# Antibody variants against human SRSF11

Target, from human serine/arginine-rich splicing factor 11 (SRSF11): EVIQVTNVSPSASSEQMRTLFGFLGKIDELRLFPPDDSPLPVSSRVCFVKFHDPDSAVVAQHLTNTVFVDRALIVVPYAEG

Starting antibody Fv, heavy and light variable domains: VH: QVQLVESGGGVVQPGRSLRLSCAASGFTFSRYGMHWVRQAPGKGLEWVAIISFRGNSEWYADSVKGRFTISRDNSKNTLYLQMNGLRAEDTAVYYCAKDQYMAGFDYWGQGTLVTVSS VL: EIVLTQSPDFQSVTPKEKVTITCRASQSIGSWLHWYQQKPDQSPKLLIKYASQSFSGVPSRFSGSGSGTDFTLTINSLEAEDAAAYYCHQYWKYPWTFGPGTKVDIK

Predicted structure:
Amino acid sequence: EVIQVTNVSPSASSEQMRTLFGFLGKIDELRLFPPDDSPLPVSSRVCFVKFHDPDSAVVAQHLTNTVFVDRALIVVPYAEG
Amino acid sequence: QVQLVESGGGVVQPGRSLRLSCAASGFTFSRYGMHWVRQAPGKGLEWVAIISFRGNSEWYADSVKGRFTISRDNSKNTLYLQMNGLRAEDTAVYYCAKDQYMAGFDYWGQGTLVTVSS
Amino acid sequence: EIVLTQSPDFQSVTPKEKVTITCRASQSIGSWLHWYQQKPDQSPKLLIKYASQSFSGVPSRFSGSGSGTDFTLTINSLEAEDAAAYYCHQYWKYPWTFGPGTKVDIK
């Protein structure tokens, strides 16, 4: 199962996101927007995480409202239509 | 009140094994990654290992990889470190530490001393 | 692996004076640096997270600054109970390394 993580600090790179959500379980795929190499200044980032075990995606939603760096994360399920 | 209490340290000969335990209380253990950090006598801090919330992912420092195994039992609120093939350079105080979502290690145990000597 | 260095290794300071400890990273780590205090015969305690954010209950005389490769921990008026070793710690890239420590004693 895939989660969408919003309100991500621009100080967090894909490596930090992979580390944080890796504490919940093995990650099959992670994408951060804008990507690490983007030169554009942004006020926040969005991350999508696909876990190997769907139960990890359920546990990850408990991180909603957890302050990460300087702001609270929003973690929701991502449905691909 | 958060508490972490290590046990299982002692004096062992090189090549032998030892298992450390860390009893956790005062927080929801299963919602946090846990680390082992060690400190050789008179020396600085060295990160040893981390285990994920559910205990299904682990990472190790190169100096212990292949010899040490971190594990946890969330039903017992207990973190473990199985140390095989012990060497003199593994002599240290071993701390368990709670990870505050990458904001640092906010709580540490008192440590347990492991001495590896002939 | 990211190497952290600290300066000075040791300093002896008169009470009420300012203490400055530096930490330098071998590559940029953004603000992913934390500071710990370890008093004699005690376990470490978290002081500063993310380079500049005080951890709960830390006295206001402690502050942190810096980003990238150069970081500073400041004690603006040293108290006797601040005699300790101070360690920086990077959480930017695995393996997560500590600095070698700075020992602060009371003169």

Numbering runs sequentially along each chain shown, with antibody residues marked heavy or light. The site on the target is a largely hydrophobic patch of helix residues L20, F23, L24 and L63, strand residue F68 and loop residue V69, bordered by polar E15, Q16, K26 and D53. At the start, heavy CDR-H2 and CDR-H3 gather around target F23, while the light chain covers target Q16 and V69.

All structures and binding effects described here are computed predictions, not laboratory measurements. Each round is compared with the baseline, the best design so far.

## 1. Light K93N

Problem: What does light K93N do in CDR-L3?

Solution: It is predicted to leave binding about the same, and the baseline stays. Asparagine rests against target E15 as lysine does, suggesting that a positive charge adds little here.

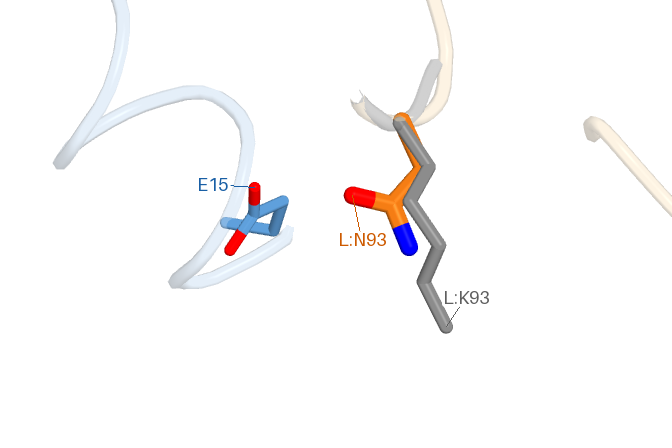
Light K93N beside target E15, with the old side chain gray, the new one orange and the target blue. Here and below, any dashes link polar atoms that lie close in one sampled model; only those that persist from model to model count as bonds in the text.

## 2. Heavy D99Y and light W96Q

Problem: How do heavy D99Y in CDR-H3 and light W96Q in CDR-L3 fare together?

Solution: The pair is predicted to weaken binding greatly and is dropped. In the baseline, heavy D99 lies against target F23 and light W96 against target T19. The variant cannot be placed reliably on the target. Tyrosine may crowd the interface and glutamine may leave a gap, but neither substitution can be blamed individually.

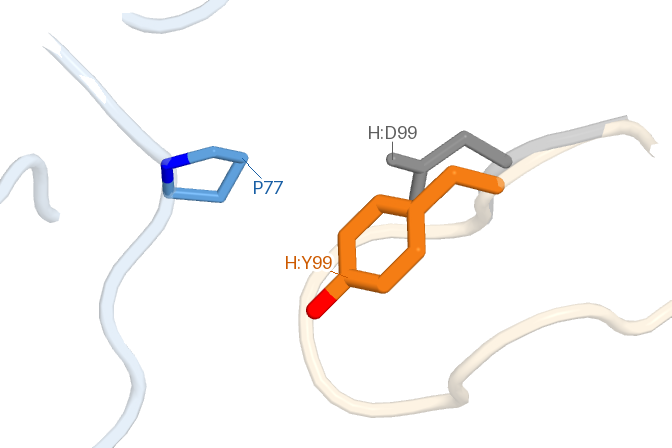
Heavy D99Y with target P77, the old binder overlaid on the new pose.

## 3. Light Y94K

Problem: What follows when light Y94K replaces a CDR-L3 ring with a flexible, charged side chain?

Solution: The variant is predicted to bind better and becomes the baseline. Tyrosine only grazes target E15, and lysine only grazes target E15 and T19. Elsewhere, heavy R54 gains a hydrogen bond to the backbone of target L24, while some packing on target G22 and F23 is lost. Lysine may suit its acidic neighbor, but no salt bridge appears, and the contacts do not clearly explain the gain.

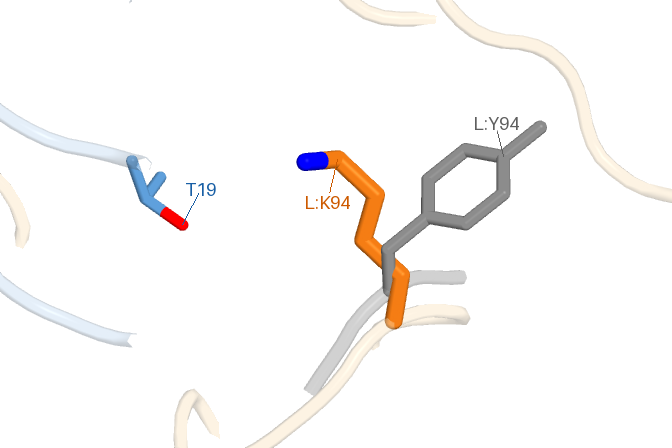
Light Y94K with target T19.

## 4. Heavy N56L

Problem: Does heavy N56L, a polar-to-hydrophobic swap in CDR-H2, make a difference?

Solution: Predicted binding hardly changes, so asparagine stays. It brushes target L24 and G25, whereas leucine finds no lasting contact, and light Y50 loses its hydrogen bond to the backbone of target V69. Heavy position 56 appears peripheral in this baseline.

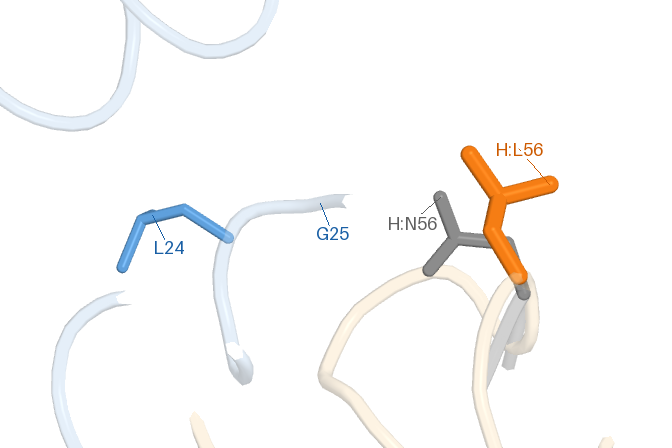
Heavy N56L with target L24 and G25.

## 5. Light Y50I

Problem: What is the effect of light Y50I in CDR-L2?

Solution: It is predicted to diminish binding and is set aside. Tyrosine lies against target V69 and hydrogen-bonds to its backbone, while the shorter isoleucine scarcely reaches it. Heavy Y101 also loses contact with target L63. New contacts elsewhere, including light W32 against target S11, apparently do not compensate.

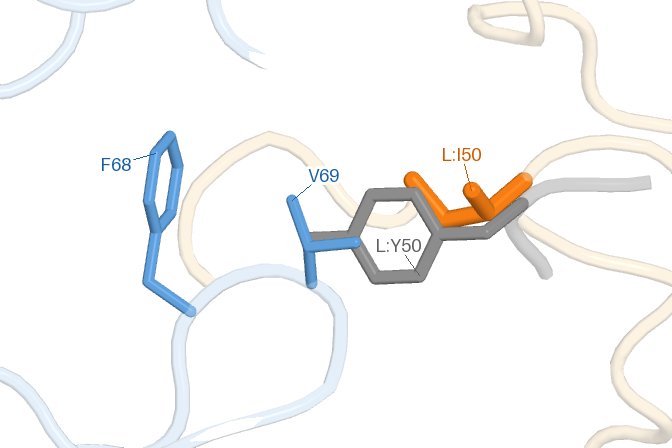
Light Y50I with target F68 and V69.

## 6. Heavy S57Q

Problem: What happens when heavy S57Q lengthens a polar side chain in CDR-H2?

Solution: Binding is predicted to stay much the same, and the baseline holds. Serine only skims target G22, while glutamine reaches target G25 and K26. That added contact brings no hydrogen bond and seems to be worth little alone.

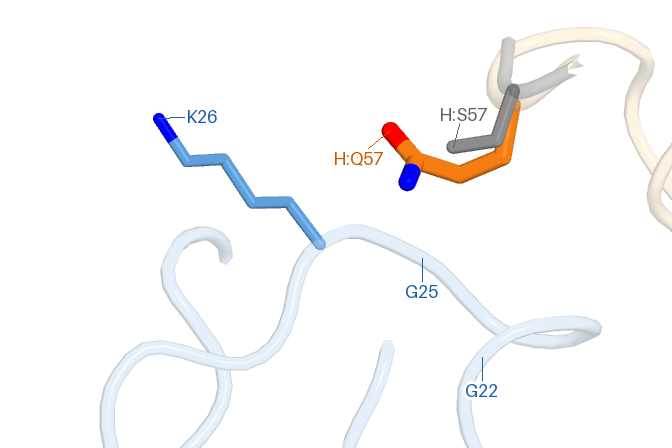
Heavy S57Q with target G22, G25 and K26.

## 7. Heavy S57N

Problem: How does heavy S57N, with an amide one carbon shorter than glutamine, compare with serine?

Solution: This substitution is predicted to strengthen binding and joins light Y94K in the baseline. Like glutamine, asparagine sits against target G25 and K26, but it also hydrogen-bonds to the backbone of target G22 and G25. Its length probably places the amide where the target's main chain is exposed at the end of a helix.

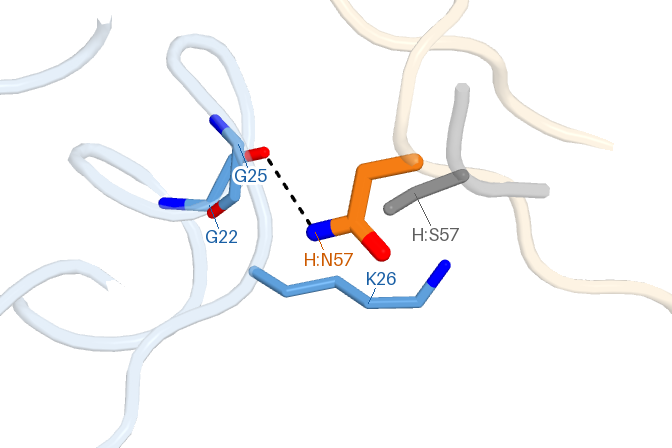
Heavy S57N with target G22, G25 and K26.

## 8. Heavy G33V

Problem: What comes of adding a branched side chain to CDR-H1 with heavy G33V?

Solution: The variant is predicted to bind worse and is not kept. Valine presses on target F23, which glycine hardly reaches, and heavy R31 and F53 gain contacts with target H62 and L63, respectively. However, heavy I50 loses target F23, and heavy N57 loses its hydrogen bond to target G25. The added bulk may push CDR-H2 out of place.

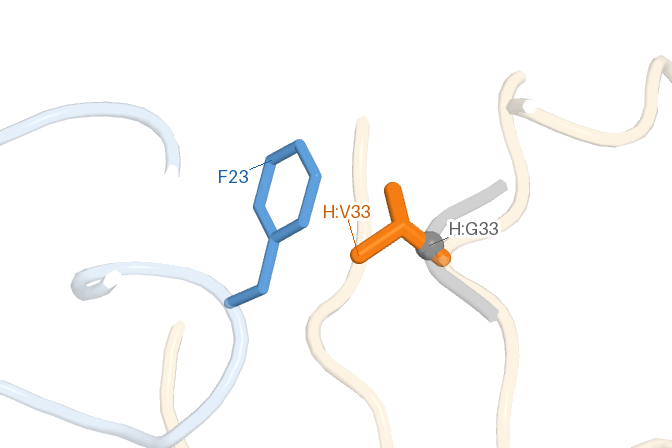
Heavy G33V with target F23.

## 9. Heavy G33T

Problem: What about heavy G33T, which is branched but polar?

Solution: It is predicted to diminish binding sharply, so glycine stays. Threonine makes no stable target contact. Heavy F53 loses both its packing and its backbone hydrogen bond with target F23, and heavy R54 loses its bond to target S56, although other contacts form. A branched side chain bearing a hydroxyl probably fits poorly in a tight space beside a phenyl ring.

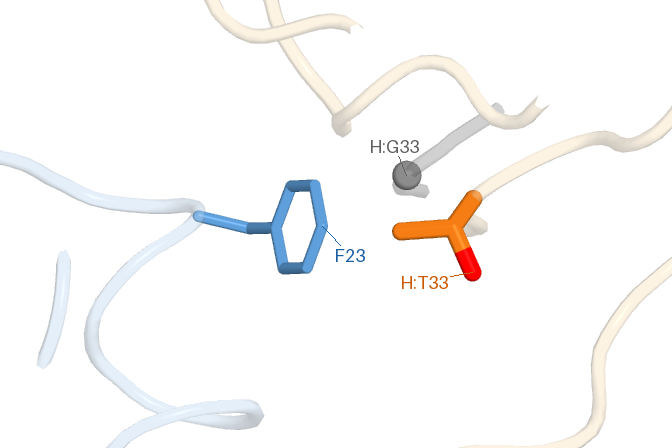
Heavy G33T with target F23.

## 10. Light K93A

Problem: Does trimming a CDR-L3 side chain with light K93A matter?

Solution: Binding is predicted to be essentially unchanged, and the baseline stands. Alanine gives up most of lysine's contact with target E15. Together with light K93N, this suggests that neither charge nor length counts for much here.

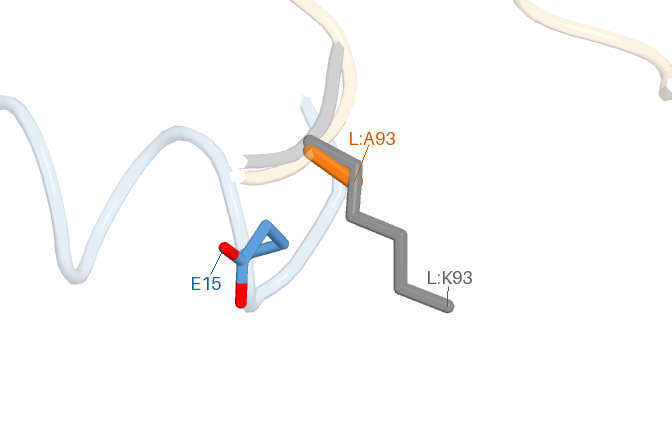
Light K93A with target E15.

## 11. Heavy G33A

Problem: What does a single methyl group do in heavy G33A?

Solution: It is predicted to boost binding slightly and enters the baseline. Alanine turns glycine's faint contact with target F23 into packing. Heavy M102 also meets that ring again, and heavy R54 trades its bond to the backbone of target L24 for a salt bridge with target D53. The space seems large enough for a methyl but too small for valine or threonine.

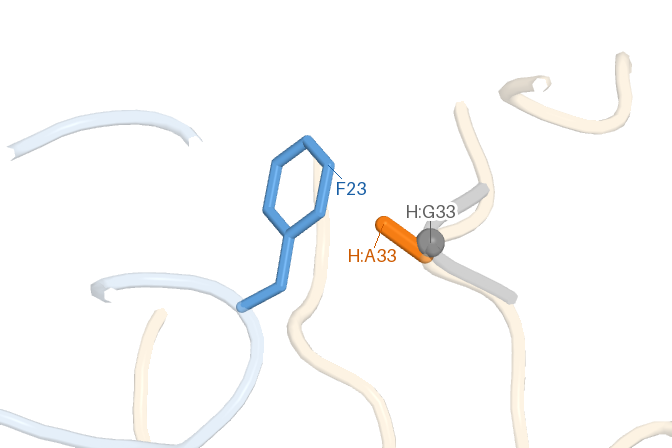
Heavy G33A with target F23.

## 12. Heavy N57L and heavy M102H

Problem: What results from combining heavy N57L in CDR-H2 with heavy M102H in CDR-H3?

Solution: The variant is predicted to bind far worse and is discarded. Its position on the target is too uncertain to assign contacts. Leucine cannot make asparagine's side-chain hydrogen bonds to target G22 and G25. Histidine is more rigid and polar than methionine, which nestles among target Q16, T19, L20, F23 and F68. Either substitution, or both, could be responsible.

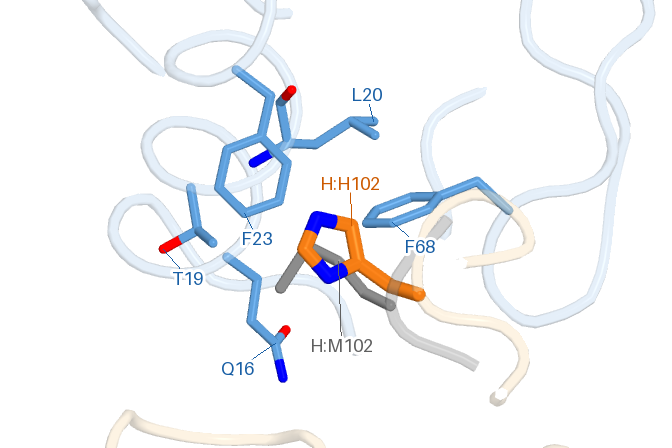
Heavy M102H with target Q16, T19, L20, F23 and F68.

## 13. Light Y50F

Problem: What happens when light Y50F removes only a hydroxyl from CDR-L2?

Solution: Predicted binding stays about level, and tyrosine is retained. Phenylalanine still lies against target V69 but cannot hydrogen-bond to its backbone, so that bond appears dispensable. Contacts of heavy R54 and N57 also rearrange, including loss of the salt bridge to target D53.

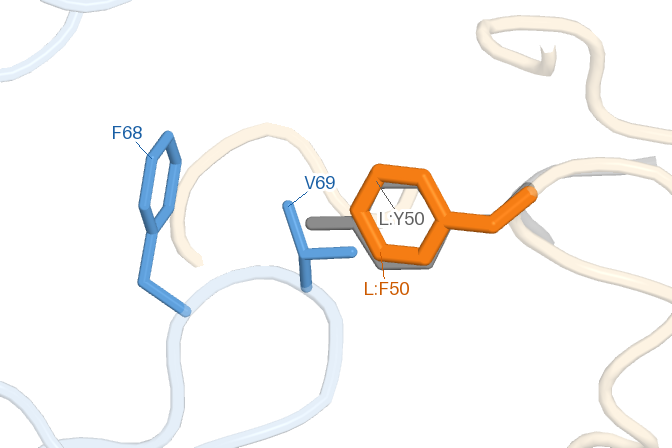
Light Y50F with target F68 and V69.

## 14. Light Y50R

Problem: How does a long, charged side chain fare in light Y50R?

Solution: It is predicted to weaken binding, leaving the baseline in place. Arginine keeps both the packing and the hydrogen bond with target V69. Heavy R54 loses its salt bridge to target D53, but that also happens with light Y50F, so the contacts leave the decline unexplained. The isoleucine, phenylalanine and arginine results together suggest a preference for an aromatic ring.

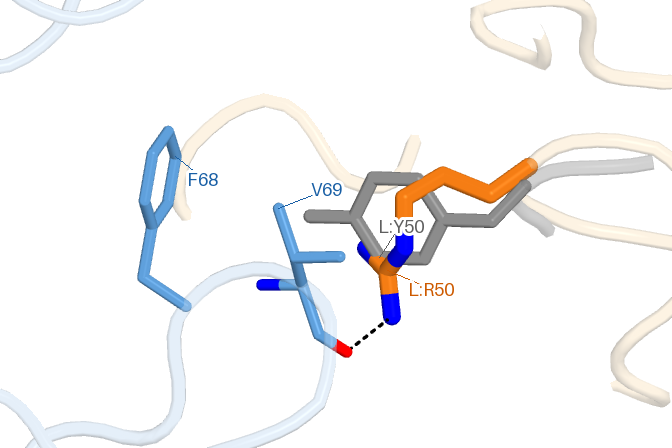
Light Y50R with target F68 and V69.

## The resulting design

The best design carries light Y94K, heavy S57N and heavy G33A, and is predicted to bind far better than the start, with a confidently modelled interface.

Its sequence: VH: QVQLVESGGGVVQPGRSLRLSCAASGFTFSRYAMHWVRQAPGKGLEWVAIISFRGNNEWYADSVKGRFTISRDNSKNTLYLQMNGLRAEDTAVYYCAKDQYMAGFDYWGQGTLVTVSS VL: EIVLTQSPDFQSVTPKEKVTITCRASQSIGSWLHWYQQKPDQSPKLLIKYASQSFSGVPSRFSGSGSGTDFTLTINSLEAEDAAAYYCHQYWKKPWTFGPGTKVDIK

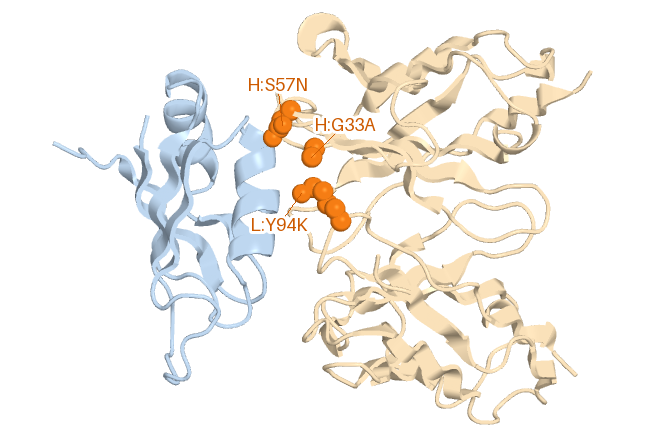
The final complex, with the target pale blue, the binder pale orange and side chains that differ from the start as orange spheres.

## What does this target want from a binder?

The predictions favor a close fit around target F23, supplied by heavy A33, I50, S52, F53, D99 and M102. Heavy Y101 and M102 cover the neighboring hydrophobic surface, while light W32, W92 and W96 lay large rings around target Q16 and T19. Most of these roles are inferred from contacts rather than single substitutions.

Among the variants tried, the predictions prefer a small alanine at heavy 33, an asparagine that bonds to the target backbone at heavy 57, an aromatic ring at light 50, and lysine over tyrosine at light 94. Light 93 and heavy 56 appear tolerant. They disfavor branched residues at heavy 33, isoleucine or arginine at light 50, and the pairings of heavy D99Y with light W96Q and heavy N57L with heavy M102H.